# Recognizing a phage head-tail adapter protein with a helical minibinder

A protein surface made of loops, strands and a little helix, with charged groups lying beside hydrophobic ones, poses a mixed chemical problem. A partner must cover the nonpolar patches while compensating the polar groups that it strips of water. The target here, a phage head-tail adapter protein from Bacillaceae, presents such a surface to an 83-residue minibinder.

Target sequence: MWKNEYKPPRLKSSDLRIPVTFYEYEEKQGPLPGQKEKKILFECLAKIDGIWLKDMERAKQNGTLSEVTVIIRDPIGSYVPTNKHYIEINDDLYPDHYNIKHVQPDVQDRSFINIIGKLAS

Starting binder sequence: DARLDRLLEALESFFRRGISEGFRASYRERGPRGRFRFYAEISREYSREDVERLLRSAERYSEDRARVIRFLAENVLDYRDAQ

A model of the two together, with the target as the first chain:
Amino acid sequence: MWKNEYKPPRLKSSDLRIPVTFYEYEEKQGPLPGQKEKKILFECLAKIDGIWLKDMERAKQNGTLSEVTVIIRDPIGSYVPTNKHYIEINDDLYPDHYNIKHVQPDVQDRSFINIIGKLAS
Amino acid sequence: DARLDRLLEALESFFRRGISEGFRASYRERGPRGRFRFYAEISREYSREDVERLLRSAERYSEDRARVIRFLAENVLDYRDAQ
């Protein structure tokens, strides 16, 4: 298990500039026609890394950016992201909503987690 | 340092409230207001240097507590740099 005691943090505060909100939908009844209720789970500042060459080429082929990588400080159990959760990015470049596809601890610096979001709309 | 102790107490109290069921029930706004309002209040009372001194002092505590202190202090710095 690596500690950051001999490395500075991989990302600085100036890298985490974009506000993000994590939320889920709750259903009280099964297939009844009631509306789902949106529940806010967590808020933080993030770095959005949705411009990987591989992701950008897929977006060019499909005409939309289908995935983004959202990097946040590990909230140490105060929020636990899962694939049932959604991400709203407070930046005009990312007006869509995303569903969490995968969450991986940052291998180089465990104080960060990498969240892969897929286009929900 | 009494000033750093007060800052630490404020941050840790906020963190504990963020985990509790009671805090979740009172946190009803959509969007980033609740946590960012708190960080704004901290930033008005404490300087960047105050927060950085707390961050540097974190290793004096247990490993688990130090992780939380670093997380909270870095969040305040993130907020300040995003303004």

All structures and outcomes below are computed rather than measured, so they are plausible but untested predictions. Each trial makes one or more substitutions in the parent, the best binder design up to that point, and is judged against it.

## Trial 1: Tyr27Leu

The Tyr27Leu mutant looks like a large step backward in predicted binding. Binder Tyr27 lies in a loop and only grazes target Ile40, yet with leucine the binder has no reliable placement. So slight a contact does not explain the loss; the ring may instead support the binder's own fold. Tyrosine stays.

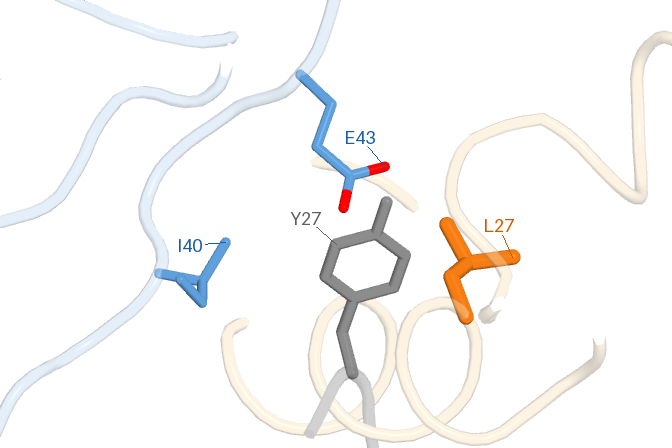
Tyr27Leu, laid onto the parent's pose near target Ile40 and Glu43, with the old side chain gray, the new one orange and target residues blue. Here and below, any dashes link polar atoms that lie close in one sampled model; the description keeps to bonds found in a majority of the models.

## Trial 2: Phe71Tyr

If Phe71Tyr were made, binding would be expected to improve. On binder helix 4, either ring rests against target Arg73, Asp74, Pro75 and Ile76. The added hydroxyl has no evident hydrogen-bond partner on the target, so the local contacts leave the gain unexplained, although binder Asp78 now also presses against target Arg73. The variant becomes the parent.

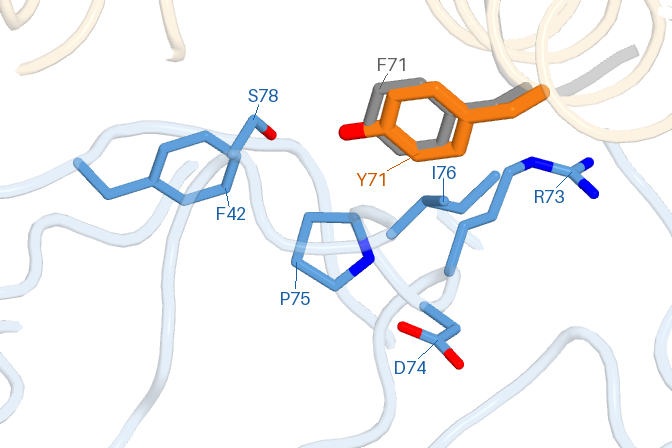
Phe71Tyr beside target Arg73, Asp74, Pro75 and Ile76.

## Trial 3: Phe36Tyr

Phe36Tyr is expected to weaken the complex greatly. Binder Phe36, on helix 2, lies against target Glu43, Cys44 and Leu45, whereas the tyrosine variant cannot be positioned with confidence. This site may lack room for a hydroxyl, or may bury it without a partner. Phenylalanine is retained.

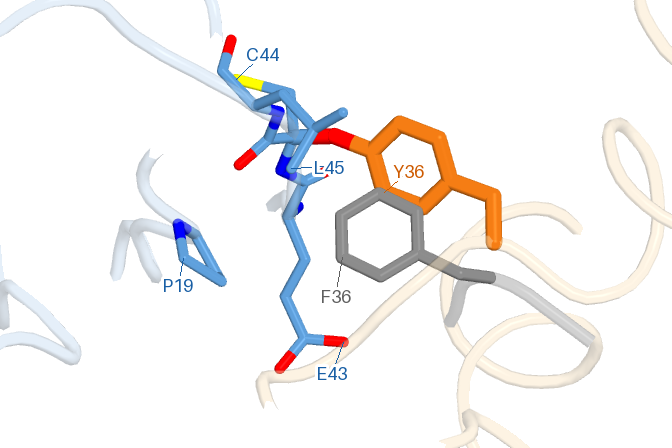
Phe36Tyr with target Pro19, Glu43, Cys44 and Leu45.

## Trial 4: Asp78Thr

With Asp78Thr, predicted affinity worsens sharply. Binder Asp78, on helix 4, hydrogen-bonds to target Ser13, touches Leu16 and Arg73, and forms a salt bridge with that arginine. The variant has no well-defined binding mode. Threonine can hydrogen-bond but carries no charge, which suggests that the carboxylate is what is missed. Aspartate stays.

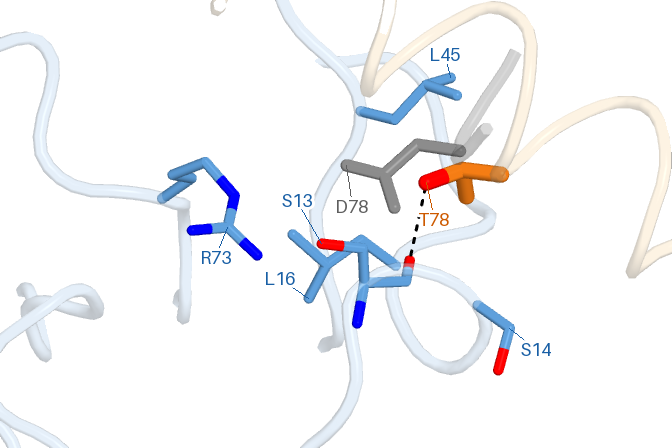
Asp78Thr among target Ser13, Leu16, Leu45 and Arg73.

## Trial 5: Arg67Met

The Arg67Met variant is modelled as a far weaker binder than the parent. Binder Arg67, also on helix 4, pairs its charge with target Asp74 and leans on Ile76. Methionine offers a long, flexible chain but no ion pair, a likely reason why no dependable complex emerges. The substitution is dropped.

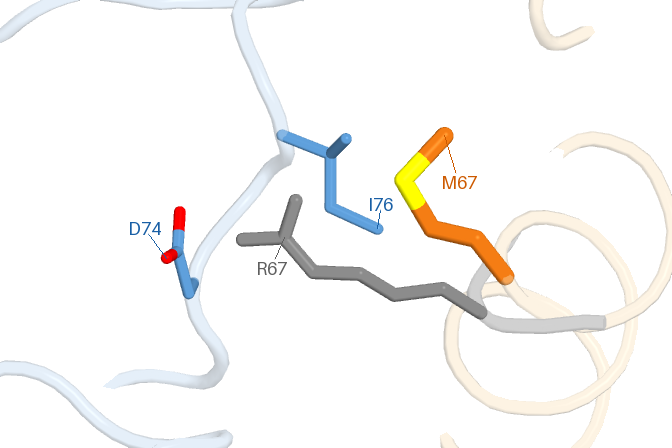
Arg67Met, laid onto the parent's pose, with target Asp74 and Ile76.

## Trial 6: Ser26Ala

For Ser26Ala, the computed verdict is that it matters little. Neither residue at this helix 1 position makes a persistent contact with the target, and the serine hydroxyl appears dispensable. With nothing clearly gained, the parent is kept.

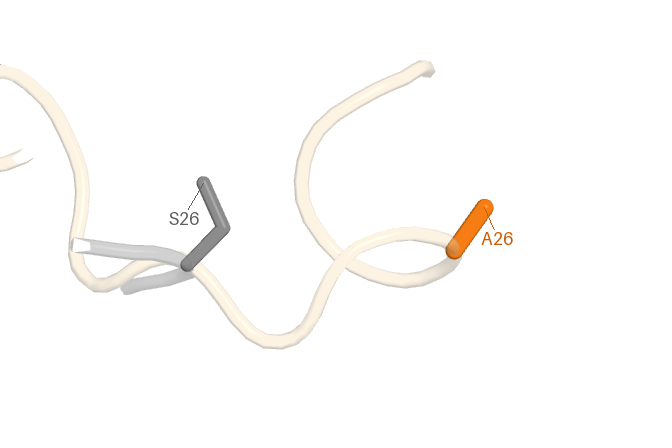
Ser26Ala, with the parent laid onto the variant's pose and no target residue near enough to draw.

## Trial 7: Arg35Asn + Glu74Tyr

The Arg35Asn + Glu74Tyr mutant looks like an improvement in the model. On helix 2, binder Arg35 lies against target Phe42 and Glu43; asparagine gives up Phe42, stays against Glu43 and hydrogen-bonds to its backbone. Neighbouring binder Phe36 gains a backbone hydrogen bond to the same target residue.

On helix 4, binder Glu74 forms a salt bridge with target Arg73. Tyrosine forfeits that charge pair but still touches the arginine, reaches target Pro9 and hydrogen-bonds to target Tyr6. Meanwhile, binder Asp78 loses its close packing with Arg73. Firmer bonding to the strand and wider coverage of the loop could each help, but this trial cannot separate them. Both substitutions are carried forward.

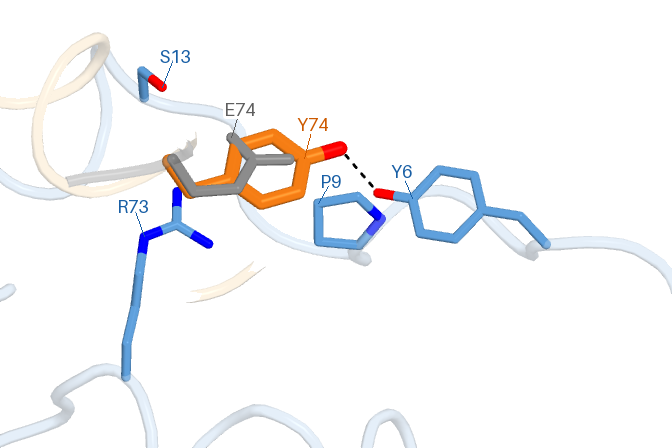
Glu74Tyr with target Tyr6, Pro9, Ser13 and Arg73.

## Trial 8: Asp78Ile

If Asp78Ile were made, binding would be expected to suffer severely. Isoleucine's side chain can reproduce neither the aspartate's hydrogen bond to target Ser13 nor its salt bridge to Arg73, and the binder's placement becomes uncertain. Although target Leu16 is close, hydrophobic bulk seems a poor exchange for these polar bonds. Aspartate stays.

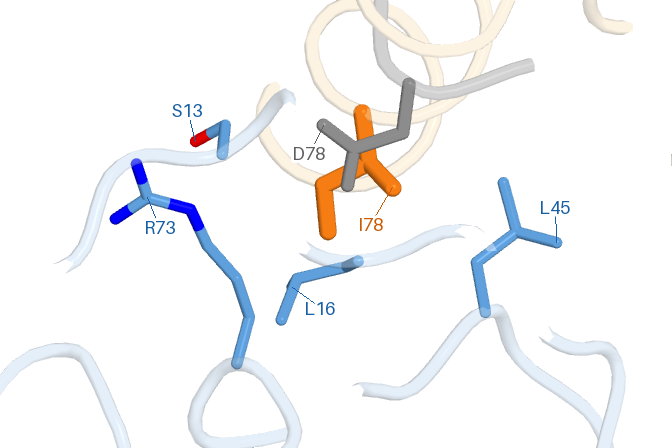
Asp78Ile near target Ser13, Leu16, Leu45 and Arg73.

## Trial 9: Tyr71Phe

Tyr71Phe is expected to leave the complex essentially unchanged. Both rings cover the target from Arg73 to Ile76. The advantage of tyrosine in trial 2 is not evident in this parent, so any benefit of the hydroxyl appears modest or dependent on context. The parent keeps Tyr71.

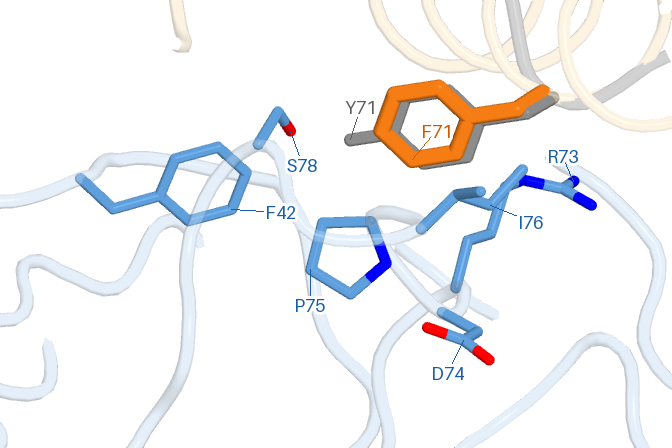
Tyr71Phe beside target Arg73, Asp74, Pro75 and Ile76.

## Trial 10: Gly34Tyr + Ala82Val

With Gly34Tyr + Ala82Val, computed affinity falls steeply. Binder Gly34, on helix 2, makes a backbone hydrogen bond to target Glu43, and binder Ala82, on helix 4, touches target Leu45. The variant finds no convincing seat on the target. Either larger side chain could crowd a close approach, but neither can be blamed individually. Both are discarded.

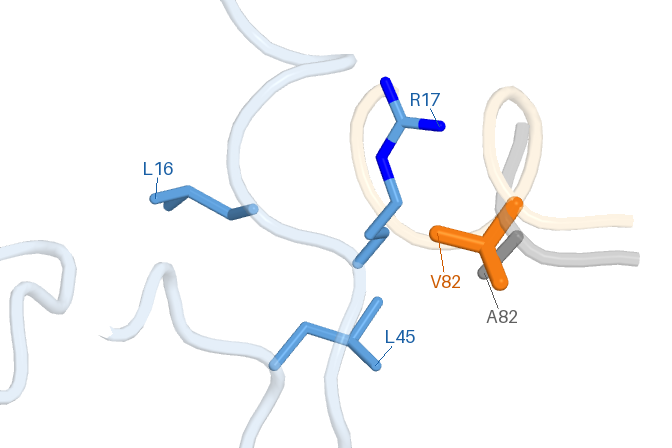
Ala82Val with target Leu16, Arg17 and Leu45.

## Trial 11: Tyr71Ser

The Tyr71Ser variant is predicted to bind far more weakly than the parent. Serine hydrogen-bonds to the backbone of target Asp74, but the ring's broad contact from Arg73 to Ile76 disappears. The binder shifts, its Val68 leaves target Ile76, and its Phe36 loses the backbone bond to target Glu43. Since phenylalanine serves here, the aromatic surface is probably what seats the helix. Tyrosine stays.

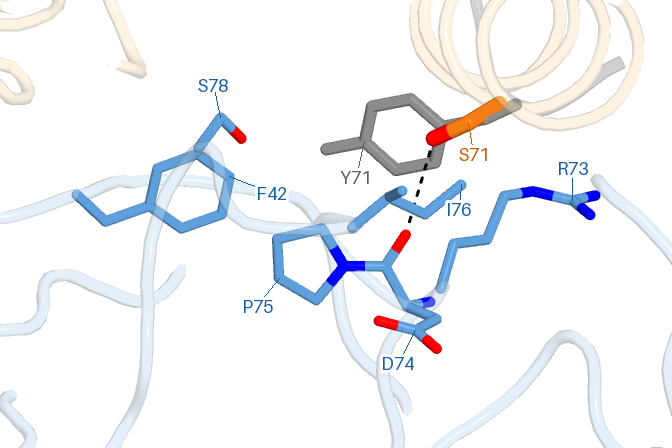
Tyr71Ser with target Arg73, Asp74, Pro75 and Ile76.

## Trial 12: Arg67His

For Arg67His, the predicted effect is strongly detrimental. Histidine still touches target Ile76, but the salt bridge to Asp74 is gone. Binder Val68 also parts from target Ile76, and binder Asp78 from target Leu16. Histidine is short and mostly neutral, so this result, like that for methionine, points to a need for a positive charge with reach. Arginine is retained.

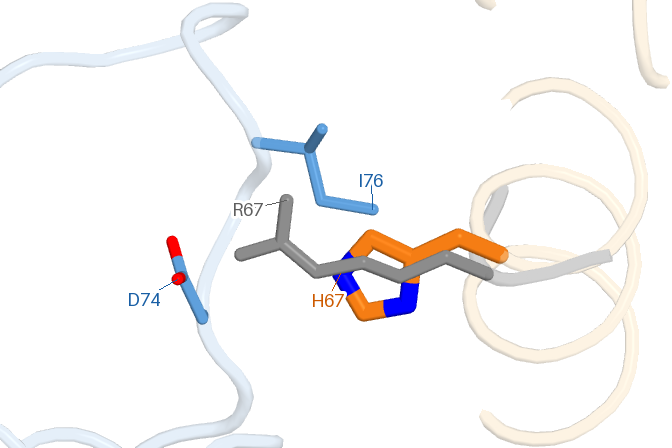
Arg67His beside target Asp74 and Ile76.

## Trial 13: Leu77Lys

The Leu77Lys mutant looks like a major setback in the model. Either residue at this helix 4 position merely brushes target Ser13, and the losses appear elsewhere. Binder Asp81 leaves target Ser13, binder Ala82 leaves target Leu45, and binder Phe36 loses its backbone bond to target Glu43. Leucine may hold the binder's helices together in a way that charged lysine cannot. The parent stands.

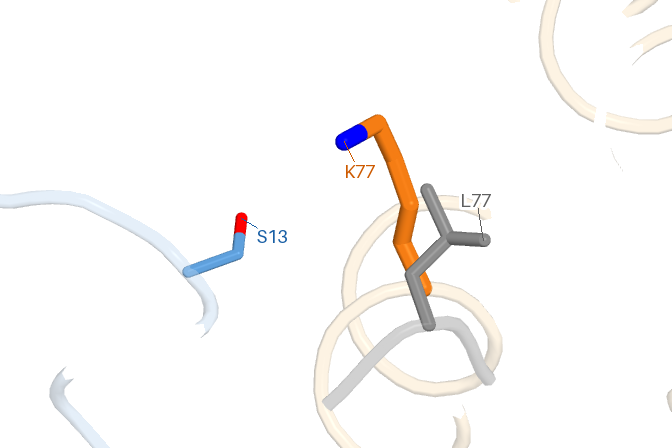
Leu77Lys near target Ser13.

## Trial 14: Leu77Pro

If Leu77Pro were made, predicted binding would be badly compromised. Leucine's glancing contact with target Ser13 is little to lose, yet no reliable bound arrangement remains. Proline lacks the backbone amide hydrogen that a helix uses, and may distort helix 4 immediately beside binder Asp78. Leucine stays.

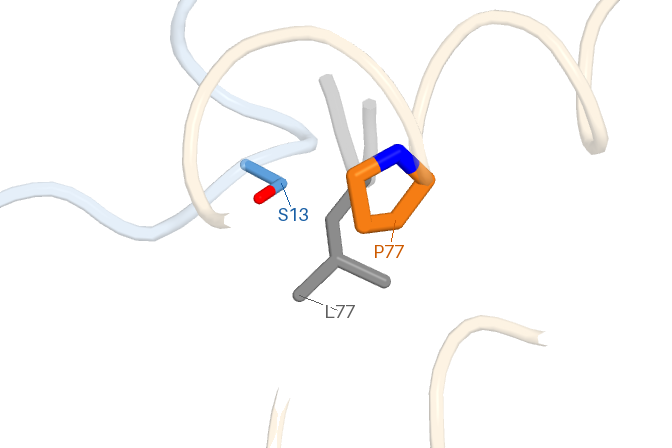
Leu77Pro, laid onto the parent's pose, near target Ser13.

## Trial 15: Arg70Tyr + Tyr74Glu

Arg70Tyr + Tyr74Glu is expected to weaken the complex. On helix 4, binder Tyr70 keeps the arginine's contact with target Tyr6 and adds a hydrogen bond to the backbone of target Asn4. Binder Glu74 regains the salt bridge with target Arg73 and still bonds to Tyr6, but no longer reaches Pro9. Further along the helix, binder Arg67 loses its salt bridge to target Asp74, and binder Val68 its contact with target Ile76. The new polar bonds apparently do not repay these losses, and neither substitution is kept.

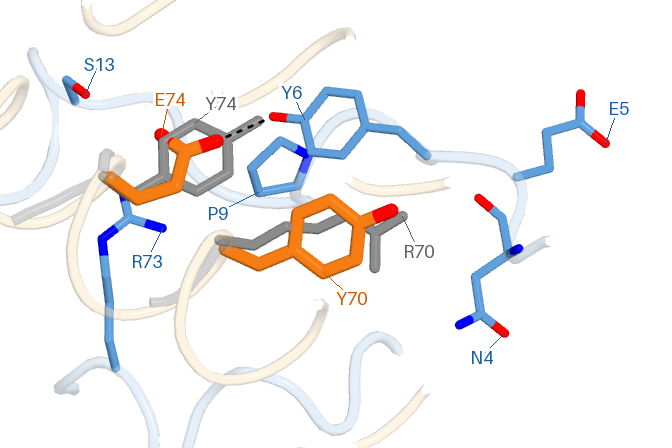
Arg70Tyr + Tyr74Glu with target Asn4, Tyr6, Pro9 and Arg73.

## Trial 16: Arg70Tyr

With Arg70Tyr alone, modelled affinity worsens. Tyrosine, like arginine, rests against target Tyr6, but binder Arg67 again loses its ion pair with target Asp74, and binder Val68 again leaves target Ile76. This substitution is therefore sufficient for those losses, perhaps because the rigid ring nudges the helix, and the preceding result need not be charged to Tyr74Glu. The parent keeps Arg70.

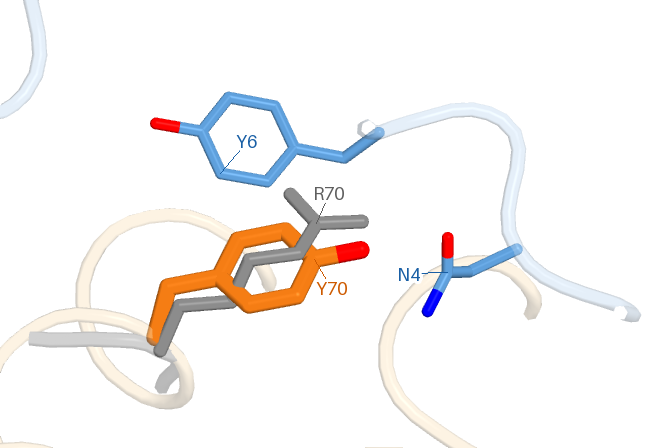
Arg70Tyr beside target Asn4 and Tyr6.

## Trial 17: Ser20Gly + Asp78Leu

The Ser20Gly + Asp78Leu variant is computed to be a much weaker binder than the parent. Its position on the target is unresolved. Binder Ser20 has no lasting target contact, though glycine could loosen helix 1. Leucine removes the carboxylate that engages target Ser13 and Arg73. The earlier substitutions of binder Asp78 make this the likelier cause, but the pair does not isolate it. Neither is carried forward.

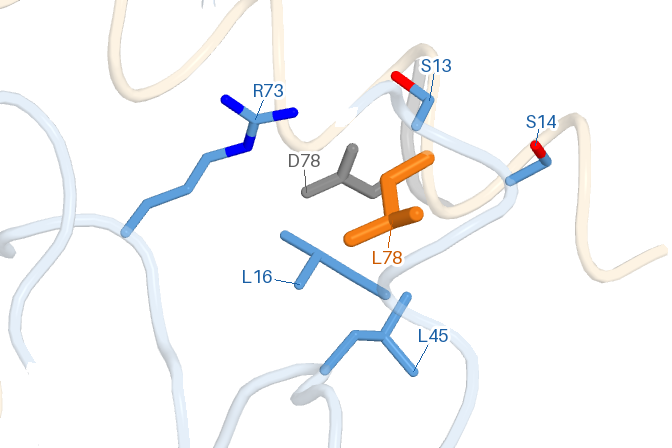
Asp78Leu, laid onto the parent's pose, among target Ser13, Leu16, Leu45 and Arg73.

## Trial 18: Asn75Ser

For Asn75Ser, the computed verdict is favorable. Both residues at this helix 4 position only skim target Arg73. One turn away, however, binder Asp78 gains a backbone hydrogen bond to target Ser13 and settles against target Leu45 and Arg73. The smaller side chain may let this part of the helix fit more closely. The substitution is kept.

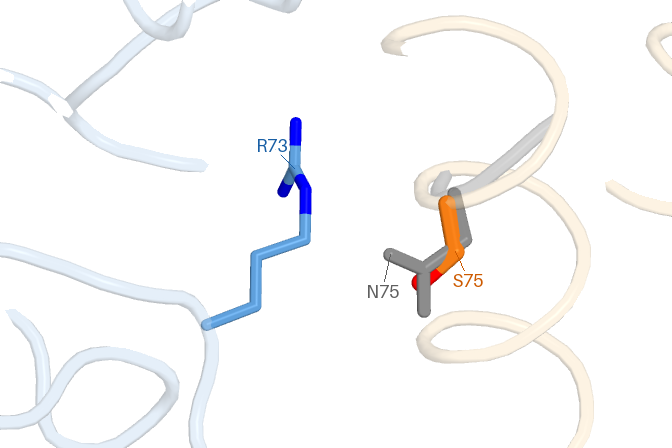
Asn75Ser near target Arg73.

## The resulting design

The best design overall carries Arg35Asn + Phe71Tyr + Glu74Tyr + Asn75Ser. It is predicted to be far better than the starting binder, and its interface is modelled with confidence.

Final binder sequence: DARLDRLLEALESFFRRGISEGFRASYRERGPRGNFRFYAEISREYSREDVERLLRSAERYSEDRARVIRYLAYSVLDYRDAQ

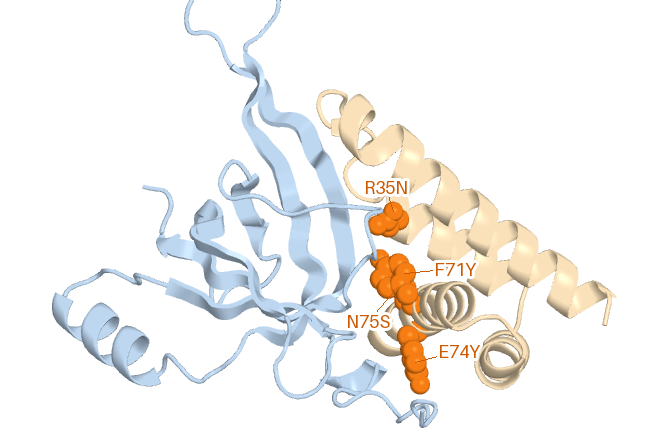
The whole final complex, with the target pale blue, the binder pale orange and the side chains that differ from the start as orange spheres.

## What this target wants from a binder

The predictions favor an aromatic ring flanked by complementary charges along helix 4. Binder position 71 needs tyrosine or phenylalanine to cover the target from Arg73 to Ile76. On one side, binder Arg67 pairs with target Asp74; on the other, binder Asp78 joins target Ser13 and Arg73. Arginine is preferred to tyrosine at binder position 70, and serine to asparagine at 75.

On helix 2, the predictions favor binder Phe36 against target Pro19, Cys44 and Leu45, with binder residues 34 to 36 hydrogen-bonded to target Glu43. Binder Asn35 and Tyr74 are favored together, their separate shares unknown. Binder Phe15, Ile19 and Val68 add nonpolar contact along the target loop from Ile76 to Ser78, although no trial tests them.

The changes to avoid, by these predictions, are removing the charge at binder position 67 or 78, removing the ring at 71, adding a hydroxyl at 36, and enlarging 34 and 82 together. Binder Tyr27 and Leu77 are also best preserved: they hardly meet the target, but may maintain the shape that presents the other side chains to it.